Nanobody substitutions against an RNA 2',3'-cyclic phosphodiesterase

The nanobody covered a patch of helices and adjoining loops on an RNA 2',3'-cyclic phosphodiesterase from Fodinibius. Much of this surface was polar, with a few hydrophobic side chains set among the hydrogen-bonding groups.

Target sequence: MRLFIALPISESIKTQLAELKQPMDGVHWQSPDQMHLTLKFLGETKESPAQQLTDYLTNIEHPVLSLTINKLGTFPQSKKPRVLWAGIKKNDSLTTLHEKIEQLCTSLGFDPENRSFIPHITLARMKDVSKEDIAPFINQHEQFHISDILVDQFVLYESRLGSDGAIHHQLQNIKLEKH

Starting nanobody: EVQLVESGGGVVQPGGSLRLSCAASGFTSSTNIEYWYRQAAGIERELIASISESDVKFYVKSVKGRFTISRDNSENTMYLQMNSLRAEDTGLYYCAKYEMTPISGDFGVYTFIRYWGQGTLVTVSS

In silico complex, binder last:
Amino acid sequence: MRLFIALPISESIKTQLAELKQPMDGVHWQSPDQMHLTLKFLGETKESPAQQLTDYLTNIEHPVLSLTINKLGTFPQSKKPRVLWAGIKKNDSLTTLHEKIEQLCTSLGFDPENRSFIPHITLARMKDVSKEDIAPFINQHEQFHISDILVDQFVLYESRLGSDGAIHHQLQNIKLEKH
Amino acid sequence: EVQLVESGGGVVQPGGSLRLSCAASGFTSSTNIEYWYRQAAGIERELIASISESDVKFYVKSVKGRFTISRDNSENTMYLQMNSLRAEDTGLYYCAKYEMTPISGDFGVYTFIRYWGQGTLVTVSS
């Protein structure tokens, strides 16, 4: 089973993100059901490691998050872009949650993340789009932001290939703590 | 040469306390995740606590509130303070360290190697 851990995005937030959508050559916009903030990709995972992970995830305790989306950007930044995203304003609590999840997953034998954590929500995937082609769109939305995004859970997802693309099934929800 | 050496194990009565140490040497990386595991007889080794380089701590529920992981970077030593010990805490306690090493000087791309200590025995009995 193909697994990842992510923060779910509320329908209200998805609606605001969907307002950014416009037809552009080579830009393939994510559906609302595909929008999430990935904390860790686990990839192809056998049943026994997956069950062990679900058992241990209940050990993670963390406060409710308040996030802000404050810019658009692309990956990669220095080459032909492949992903258009909405960026998350620096948040120490989010970084701490990511570190807890990383520590737990690596203790169970999952591969460590070999790149810096850059929290984002994928808006679109791009094919044959230059930096020059996408830059006007990003500059048009330089003041785009959404404040006070409350996140009260993280989710272990299974990604399955459906008839209309990837479908994400929630395997486990871990509630964050109110204080 | 990379080494992890546990110490501080012993025999203690229920409700007692022990402090375990894990001395590290030979590590060259600046970024590490450090763990305590335990192994009771006939059971697979289980994670009990971890600490990141930025001091983010994780505990399994069975030890949370009773055990405290800490680190002294000036001594290259990790500790496990164990309070309110129970018979089910009996086992061999291992430290482990996950060393992150940059690939060919590339920033943000790493290899990871986990190192293990030999273990220190903790026995909780009346």
């Amino acid at each position: 089973m193909r697994l990842f851990i992510a923060l779910p995005i509320s329908e209200s937030i998805k609606t605001q993100l969907a307002e950014l959508k416009q037809p552009m050559d080579g830009v393939h916009w994510q559906s609302p059901d595909q929008m999430h903030l990935t904390l860790k990709f686990l990839g192809e995972t056998k049943e026994s490691p997956a069950q062990q992970l679900t058992d241990y995830l209940t050990n993670i305790e963390h406060p409710v998050l308040s996030l802000t989306i404050n810019k658009l950007g692309t990956f990669p930044q220095s080459k032909k872009p492949r992903v258009l995203w909405a960026g998350i304003k620096k948040n120490d609590s989010l970084t701490t949650l990511h570190e807890k999840i990383e520590q737990l997953c690596t203790s169970l034998g999952f591969d460590p993340e070999n790149r810096s954590f850059i929290p984002h929500i994928t808006l679109a995937r791009m094919k044959d789009v230059s930096k020059e082609d996408i830059a006007p769109f990003i500059n048009q939305h330089e003041q785009f932001h959404i404040s006070d995004i409350l996140v009260d859970q993280f989710v272990l997802y299974e990604s399955r290939l459906g008839s209309d693309g990837a479908i994400h099934h929630q395997l486990q929800n871990i509630k964050l703590e109110k204080h | 040469e990379v080494q992890l050496v546990e110490s501080g194990g012993g025999v203690v009565q229920p409700g007692g306390s022990l402090r375990l140490s894990c001395a590290a040497s030979g590590f060259t990386s600046s970024t590490n995740i450090e763990y305590w595991y335990r192994q009771a007889a006939g059971i697979e080794r289980e994670l009990i606590a971890s600490i990141s380089e930025s001091d983010v701590k994780f505990y399994v529920k069975s030890v949370k509130g009773r055990f405290t992981i800490s680190r002294d970077n000036s001594e290259n030593t990790m500790y496990l303070q164990m309070n309110s010990l129970r018979a089910e805490d009996t086992g061999l306690y291992y430290c482990a360290k996950y060393e992150m090493t940059p690939i060919s000087g590339d920033f943000g791309v790493y290899t990871f190697i986990r190192y293990w200590g030999q273990g220190t025995l903790v026995t909780v009995s009346s």

Residues are numbered sequentially along each chain, without an antibody numbering scheme. All structures and outcomes here were computed, so they are plausible predictions that no measurement has confirmed.

At the start, CDR1 and CDR2 lay against the target helix running from T96 to S107. Framework residues reached the end of that helix and the target stretch from Y56 to E61, while CDR3 met target T106 and the loop at P112. Each round was made from, and compared with, the best design so far, called the parent. Substitutions always refer to the binder.

Round 1. Y35->H replaced a CDR1 tyrosine that hydrogen-bonded to target T106 and the backbone of Q103 and rested against S107. The change was expected to reduce affinity greatly. No reliable binding arrangement emerged, so the histidine's contacts were unknown; its shorter side chain may have failed to reach the tyrosine's partners.

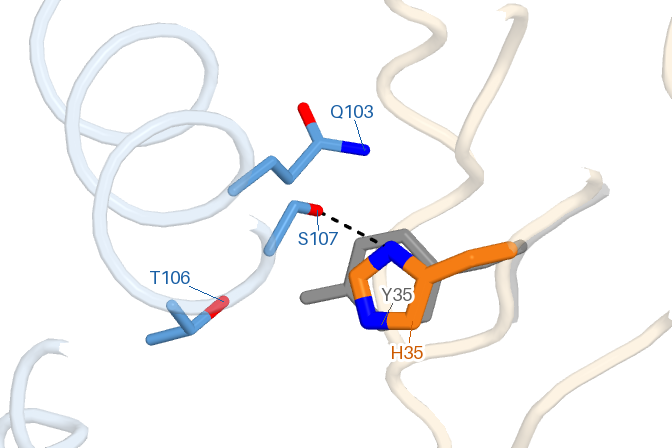
Y35->H is shown with the old side chain in gray, the new one in orange, and target Q103, T106 and S107 in blue. Dashes in these pictures mark polar contacts in a single prediction; some don't hold up in repeat predictions, and the text doesn't count them.

Round 2. F58->Q altered a CDR2 ring that lay against target N59, I60 and L104. This variant was expected to be a weaker binder. It could not be placed with confidence, but a polar amide was probably a poor partner for the hydrophobic isoleucine and leucine.

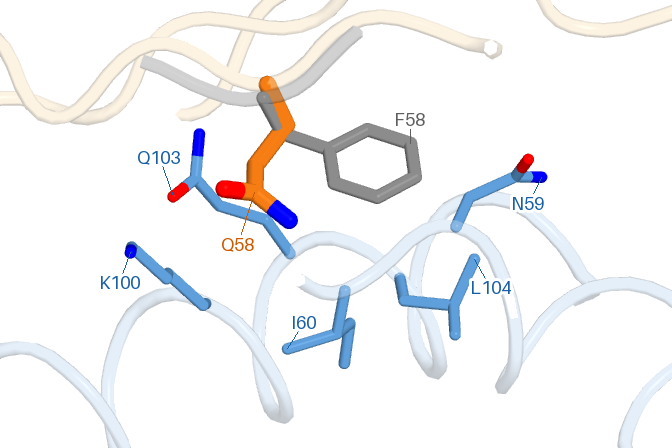
F58->Q is shown beside target N59, I60 and L104.

Round 3. Y35->F + F58->Y + Y98->R + F112->L revisited both earlier positions and added CDR3 residues that touched target P112, with binder Y98 also meeting target T106. Together they were expected to reduce affinity sharply. The complex was too uncertain to show contacts. Losing the hydrogen-bonding hydroxyl of binder Y35 was one possible cause, though it was not tested alone.

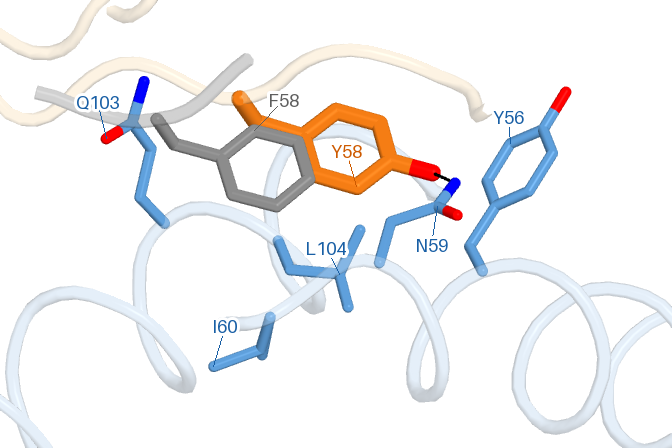
F58->Y is shown with target Y56, N59, I60 and L104.

Round 4. In I33->H + I51->Y + V109->E + Y110->T, both isoleucines had contacted target Q103, I33 by packing and I51 through a backbone hydrogen bond. Binder V109 had no lasting contact, and Y110 only grazed target N114. A much weaker binder was expected. No dependable placement was found; larger rings may have crowded target Q103, but the CDR3 changes could also have contributed.

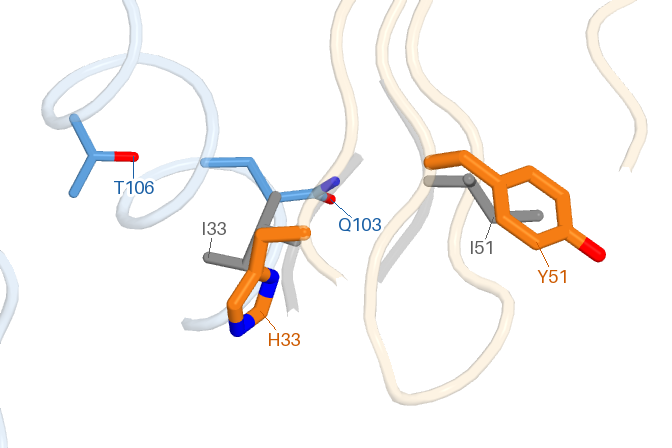
I33->H + I51->Y is shown near target Q103 and T106.

Round 5. I51->L + V56->T + Y59->Q + Y98->K fell mostly in CDR2. The backbones of binder I51 and V56 hydrogen-bonded to target Q103, and V56 leaned on target T96 and E99. Binder Y59 brushed target N59, while Y98 covered target T106 and P112. This set was expected to reduce affinity substantially. Its binding geometry was unresolved, although making several packing side chains more polar may have been costly.

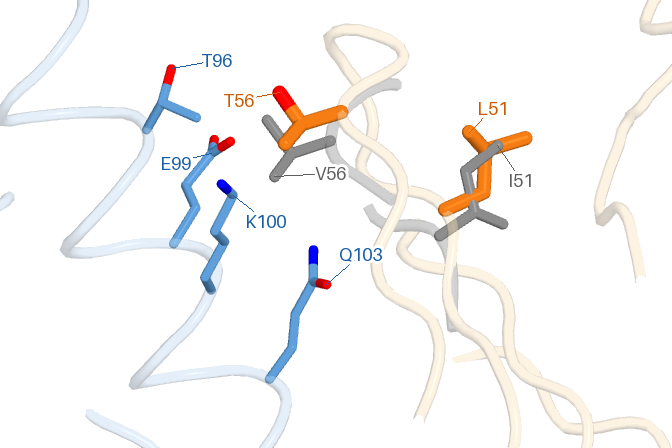
V56->T + I51->L is shown with target T96, E99, K100 and Q103.

Round 6. V56->Y, on its own, enlarged the valine beside target T96 and E99. The result was expected to be a far weaker binder. It had no trustworthy position on the target, possibly because a large ring fitted poorly where the compact valine had met the helix.

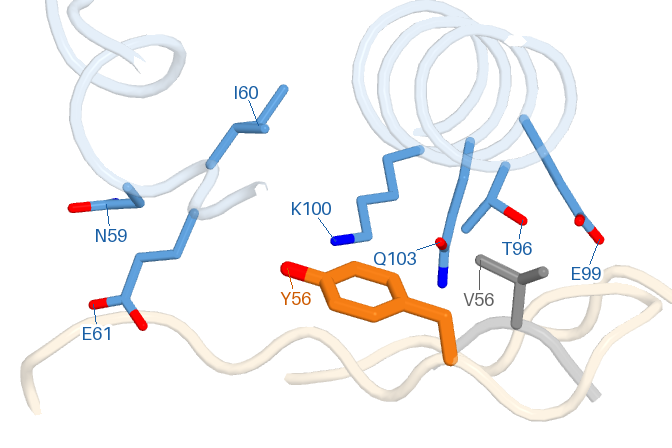
V56->Y is shown near target T96, E99, K100 and Q103.

Round 7. S54->G + F58->Y + Y110->D + R114->H changed a serine hydrogen-bonded to target E99, the ring over target I60 and L104, the tyrosine near target N114, and an arginine bonded to the backbone of target T106. The combination was expected to reduce affinity greatly. With no reliable complex, the loss of those hydrogen bonds was only a candidate explanation. The starting design remained the parent.

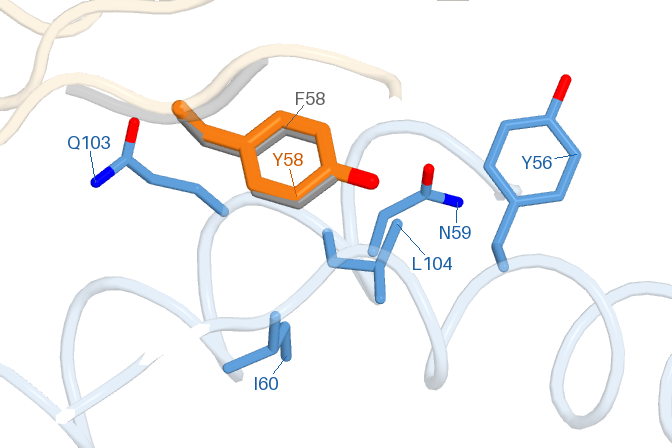
F58->Y is shown near target N59, I60 and L104, with the variant laid onto the earlier design's pose.

Round 8. V109->R replaced a CDR3 valine that had no persistent contact with the target. It was expected to enhance affinity greatly, and the variant became the parent. The arginine found no steady partner either, although binder Y37 gained packing against target S107. These contacts did not explain so large an effect.

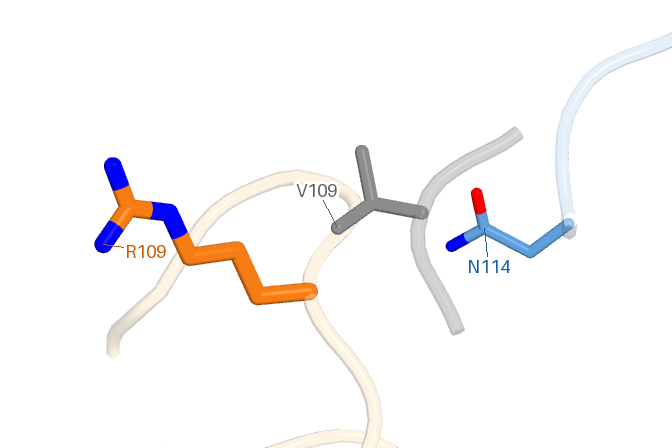
V109->R is shown near target N114, with the old binder laid onto the new pose.

Round 9. F112->Y added a hydroxyl to a CDR3 ring that now rested on target P112 and N114. A much weaker binder was expected, and the parent was kept. The tyrosine still packed against target P112 and also hydrogen-bonded to its backbone. Elsewhere, binder Y35 gained a bond to the target Q103 backbone and K64 packed against target E61, while Y37 and S50 lost packing on target S107 and Q103, respectively. Accommodating the hydroxyl may have shifted the whole interface unfavorably.

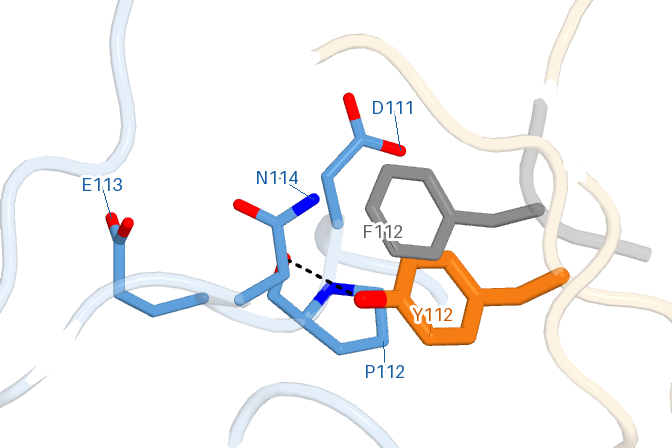
F112->Y is shown beside target D111, P112, E113 and N114.

Round 10. Y98->L exchanged a tyrosine that lay on target T106 and P112 and hydrogen-bonded to the T106 backbone. This was expected to enhance affinity and was carried forward. Leucine kept the packing without the hydrogen bond, while binder Y37 lost its packing on target S107 and binder R114 lost a bond to that residue's backbone. A smaller hydrophobic side chain may simply have fitted better between the threonine and proline.

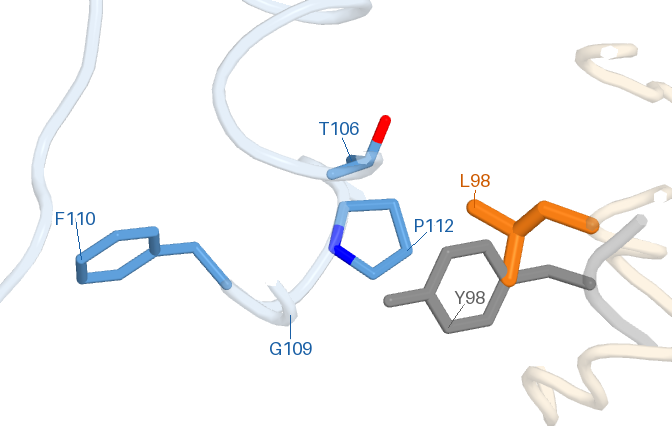
Y98->L is shown with target T106, G109, F110 and P112.

Round 11. F112->Y was tried on the new parent, where the phenylalanine touched target P112. Affinity was expected to stay about the same, so the substitution was not kept. This time the tyrosine hydrogen-bonded to target D111 and packed against both D111 and P112. Binder Y37 regained its packing on target S107, while binder R109 approached the similarly charged target R115. The contrast with round 9 suggested that leucine at binder position 98 let the hydroxyl be accommodated differently.

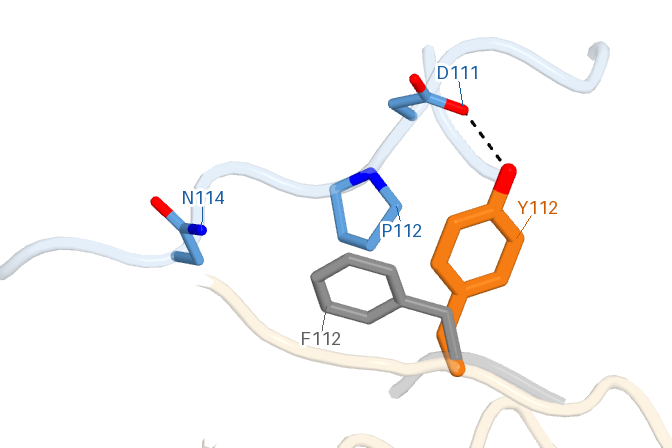
F112->Y is shown beside target D111, P112 and N114.

Round 12. F58->L + F107->G + T111->S + F112->Y changed the ring on target N59, I60 and L104, two CDR3 residues without stable contacts, and the ring on target P112. The variant was expected to be a stronger binder and became the parent. Binder L58 kept target I60 and L104 but left N59, and Y112 again engaged target D111 and P112. Binder Y37, V56 and K61 gained packing on target S107, K100 and T58, respectively. Leucine may have allowed closer seating while preserving the hydrophobic character that glutamine lacked, but no single substitution could be credited.

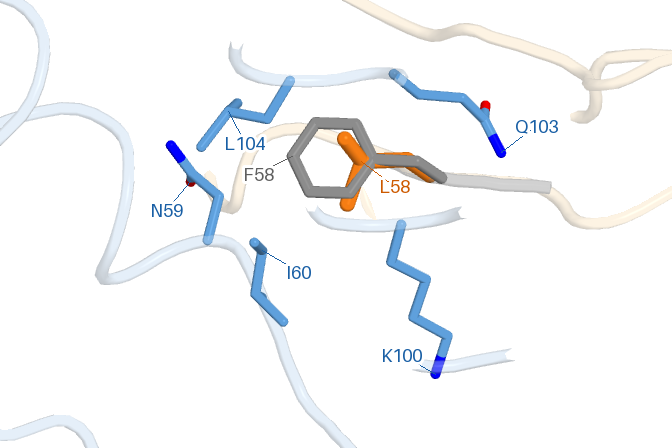
F58->L is shown with target N59, I60, K100, Q103 and L104.

Round 13. I51->T + V56->Y + Y110->T + R114->T affected both CDR2 and CDR3. Binder I51 and V56 held target Q103 through their backbones, with V56 also against target T96, E99 and K100. Binder Y110 packed and formed a backbone bond with target N114, and binder R114 met target G109 and the F110 backbone. The set was expected to reduce affinity severely. T51 and T110 only skimmed their partners, T114 disengaged, and the new tyrosine moved onto target K100 and Q103. Binder S52 switched its hydrogen bond from target E99 to Q103. Disruption at both the helix and the loop was the likely cause, consistent in part with round 6.

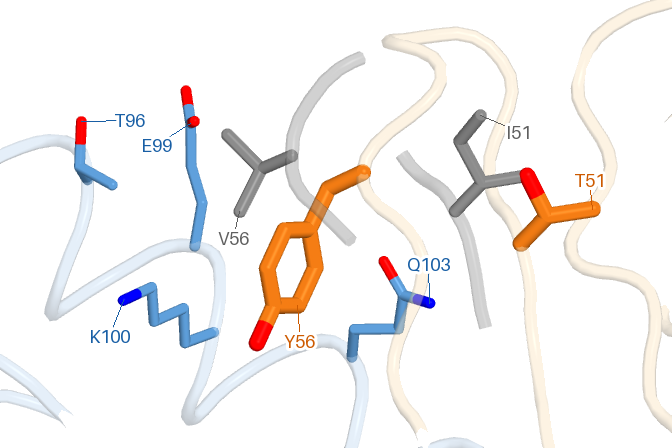
V56->Y + I51->T is shown beside target T96, E99, K100 and Q103.

Round 14. G108->L replaced a CDR3 glycine in faint contact with target N114, R115 and S116. No appreciable change in affinity was expected, and the parent stood. The backbones of binder L108 and G107 formed hydrogen bonds to target S116. Such bonds may have offered little advantage over bonds to water.

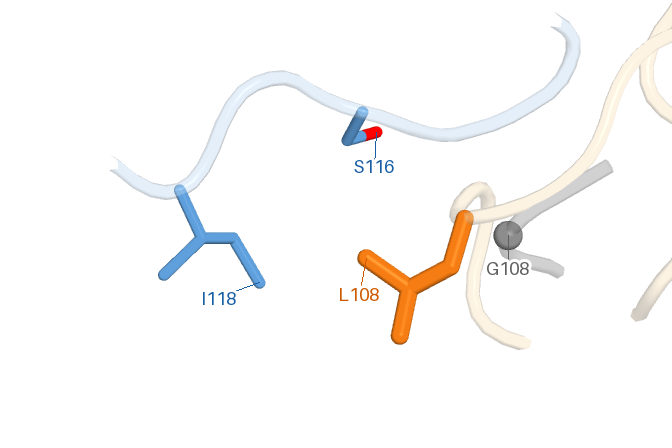
G108->L is shown near target S116 and I118.

Round 15. E34->M removed a charge from a CDR1 position with no sustained target contact. The variant was expected to bind about as well as the parent and was set aside. Methionine also stayed clear of the target, which probably accounted for the tolerance.

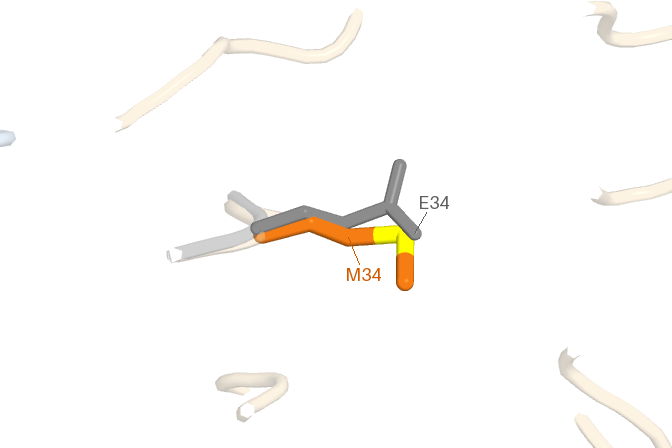
E34->M is shown with no target residue close enough to draw.

Round 16. M100->L swapped a CDR3 methionine that rested on target P112. Predicted affinity was essentially unchanged, and methionine was retained. Leucine made the same contact, suggesting that either hydrophobic side chain could cover the proline ring.

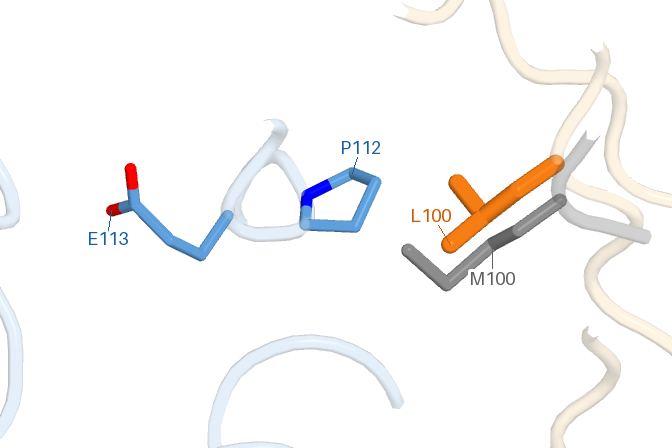
M100->L is shown beside target P112 and E113.

Round 17. E34->M + M100->L + G105->P + G108->L combined the previous three substitutions with a change at a CDR3 glycine that had no regular target partner. The set was expected to leave affinity much as it was and was not adopted. Binder L100 stayed on target P112, the L108 backbone bonded to target N114, and M34 and P105 made no steady contact. These changes seemed to offer no hidden benefit in combination.

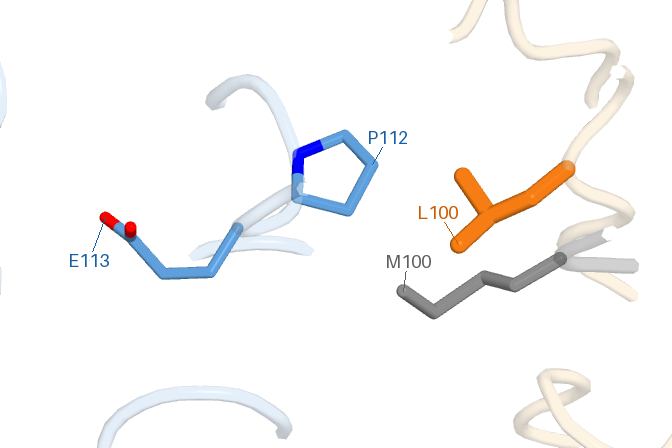
M100->L is shown with target P112 and E113.

Round 18. Y110->E replaced the tyrosine that lay against target N114 and shared a backbone hydrogen bond with it. A binder of similar strength was expected, so the parent stayed. Glutamate kept the packing but lost the bond, and binder K61 lost its packing on target T58. Neither the ring nor that bond appeared essential.

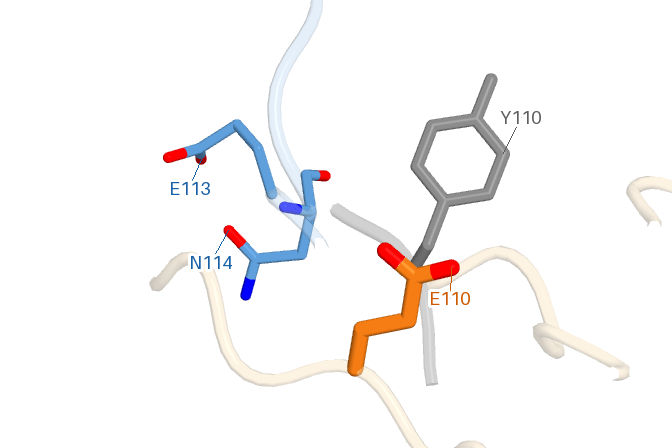
Y110->E is shown near target E113 and N114.

The best design overall came from round 12 and was expected to be a far stronger binder than the start. It carried F58->L + Y98->L + F107->G + V109->R + T111->S + F112->Y.

Final nanobody: EVQLVESGGGVVQPGGSLRLSCAASGFTSSTNIEYWYRQAAGIERELIASISESDVKLYVKSVKGRFTISRDNSENTMYLQMNSLRAEDTGLYYCAKLEMTPISGDGGRYSYIRYWGQGTLVTVSS

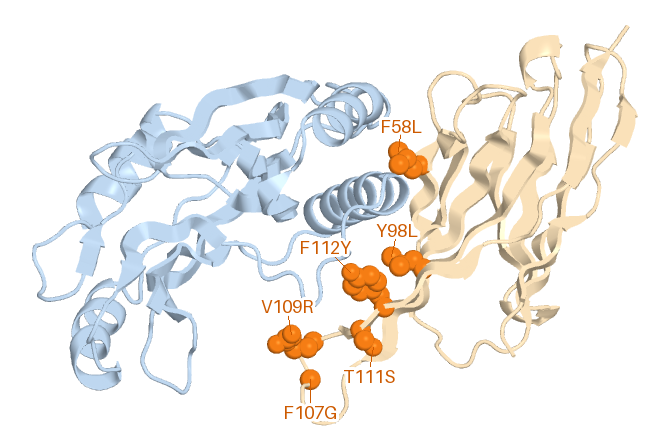
The final complex is shown with the target in pale blue, the binder in pale orange, and side chains that differ from the start as orange spheres.

Along the target helix, the predictions favored keeping the original polar network: binder Y35 and Y37 hydrogen-bonded to target T106 and the S107 backbone, S52 and S54 to target E99, and S50 and the CDR2 backbone to target Q103. Framework V60, K61 and K64 held the neighboring stretch, including a salt bridge from K64 to target E61.

For packing, the predictions favored modest hydrophobic side chains: valine at binder position 56, leucine at 98 against target T106 and P112, and a nonpolar residue at 58 over target I60 and L104. Methionine or leucine served at binder position 100, and phenylalanine or tyrosine at 112 once L98 was present. Arginine at binder position 109 was strongly favored over valine for reasons the contacts left unclear, and it ended up against target R115 despite their shared charge.

The predictions argued against histidine at binder position 35, glutamine at 58, tyrosine at 56, and tyrosines at 98 and 112 together. They favored a well-fitting side chain and an undisturbed helix contact over extra hydrogen bonds to the target loop.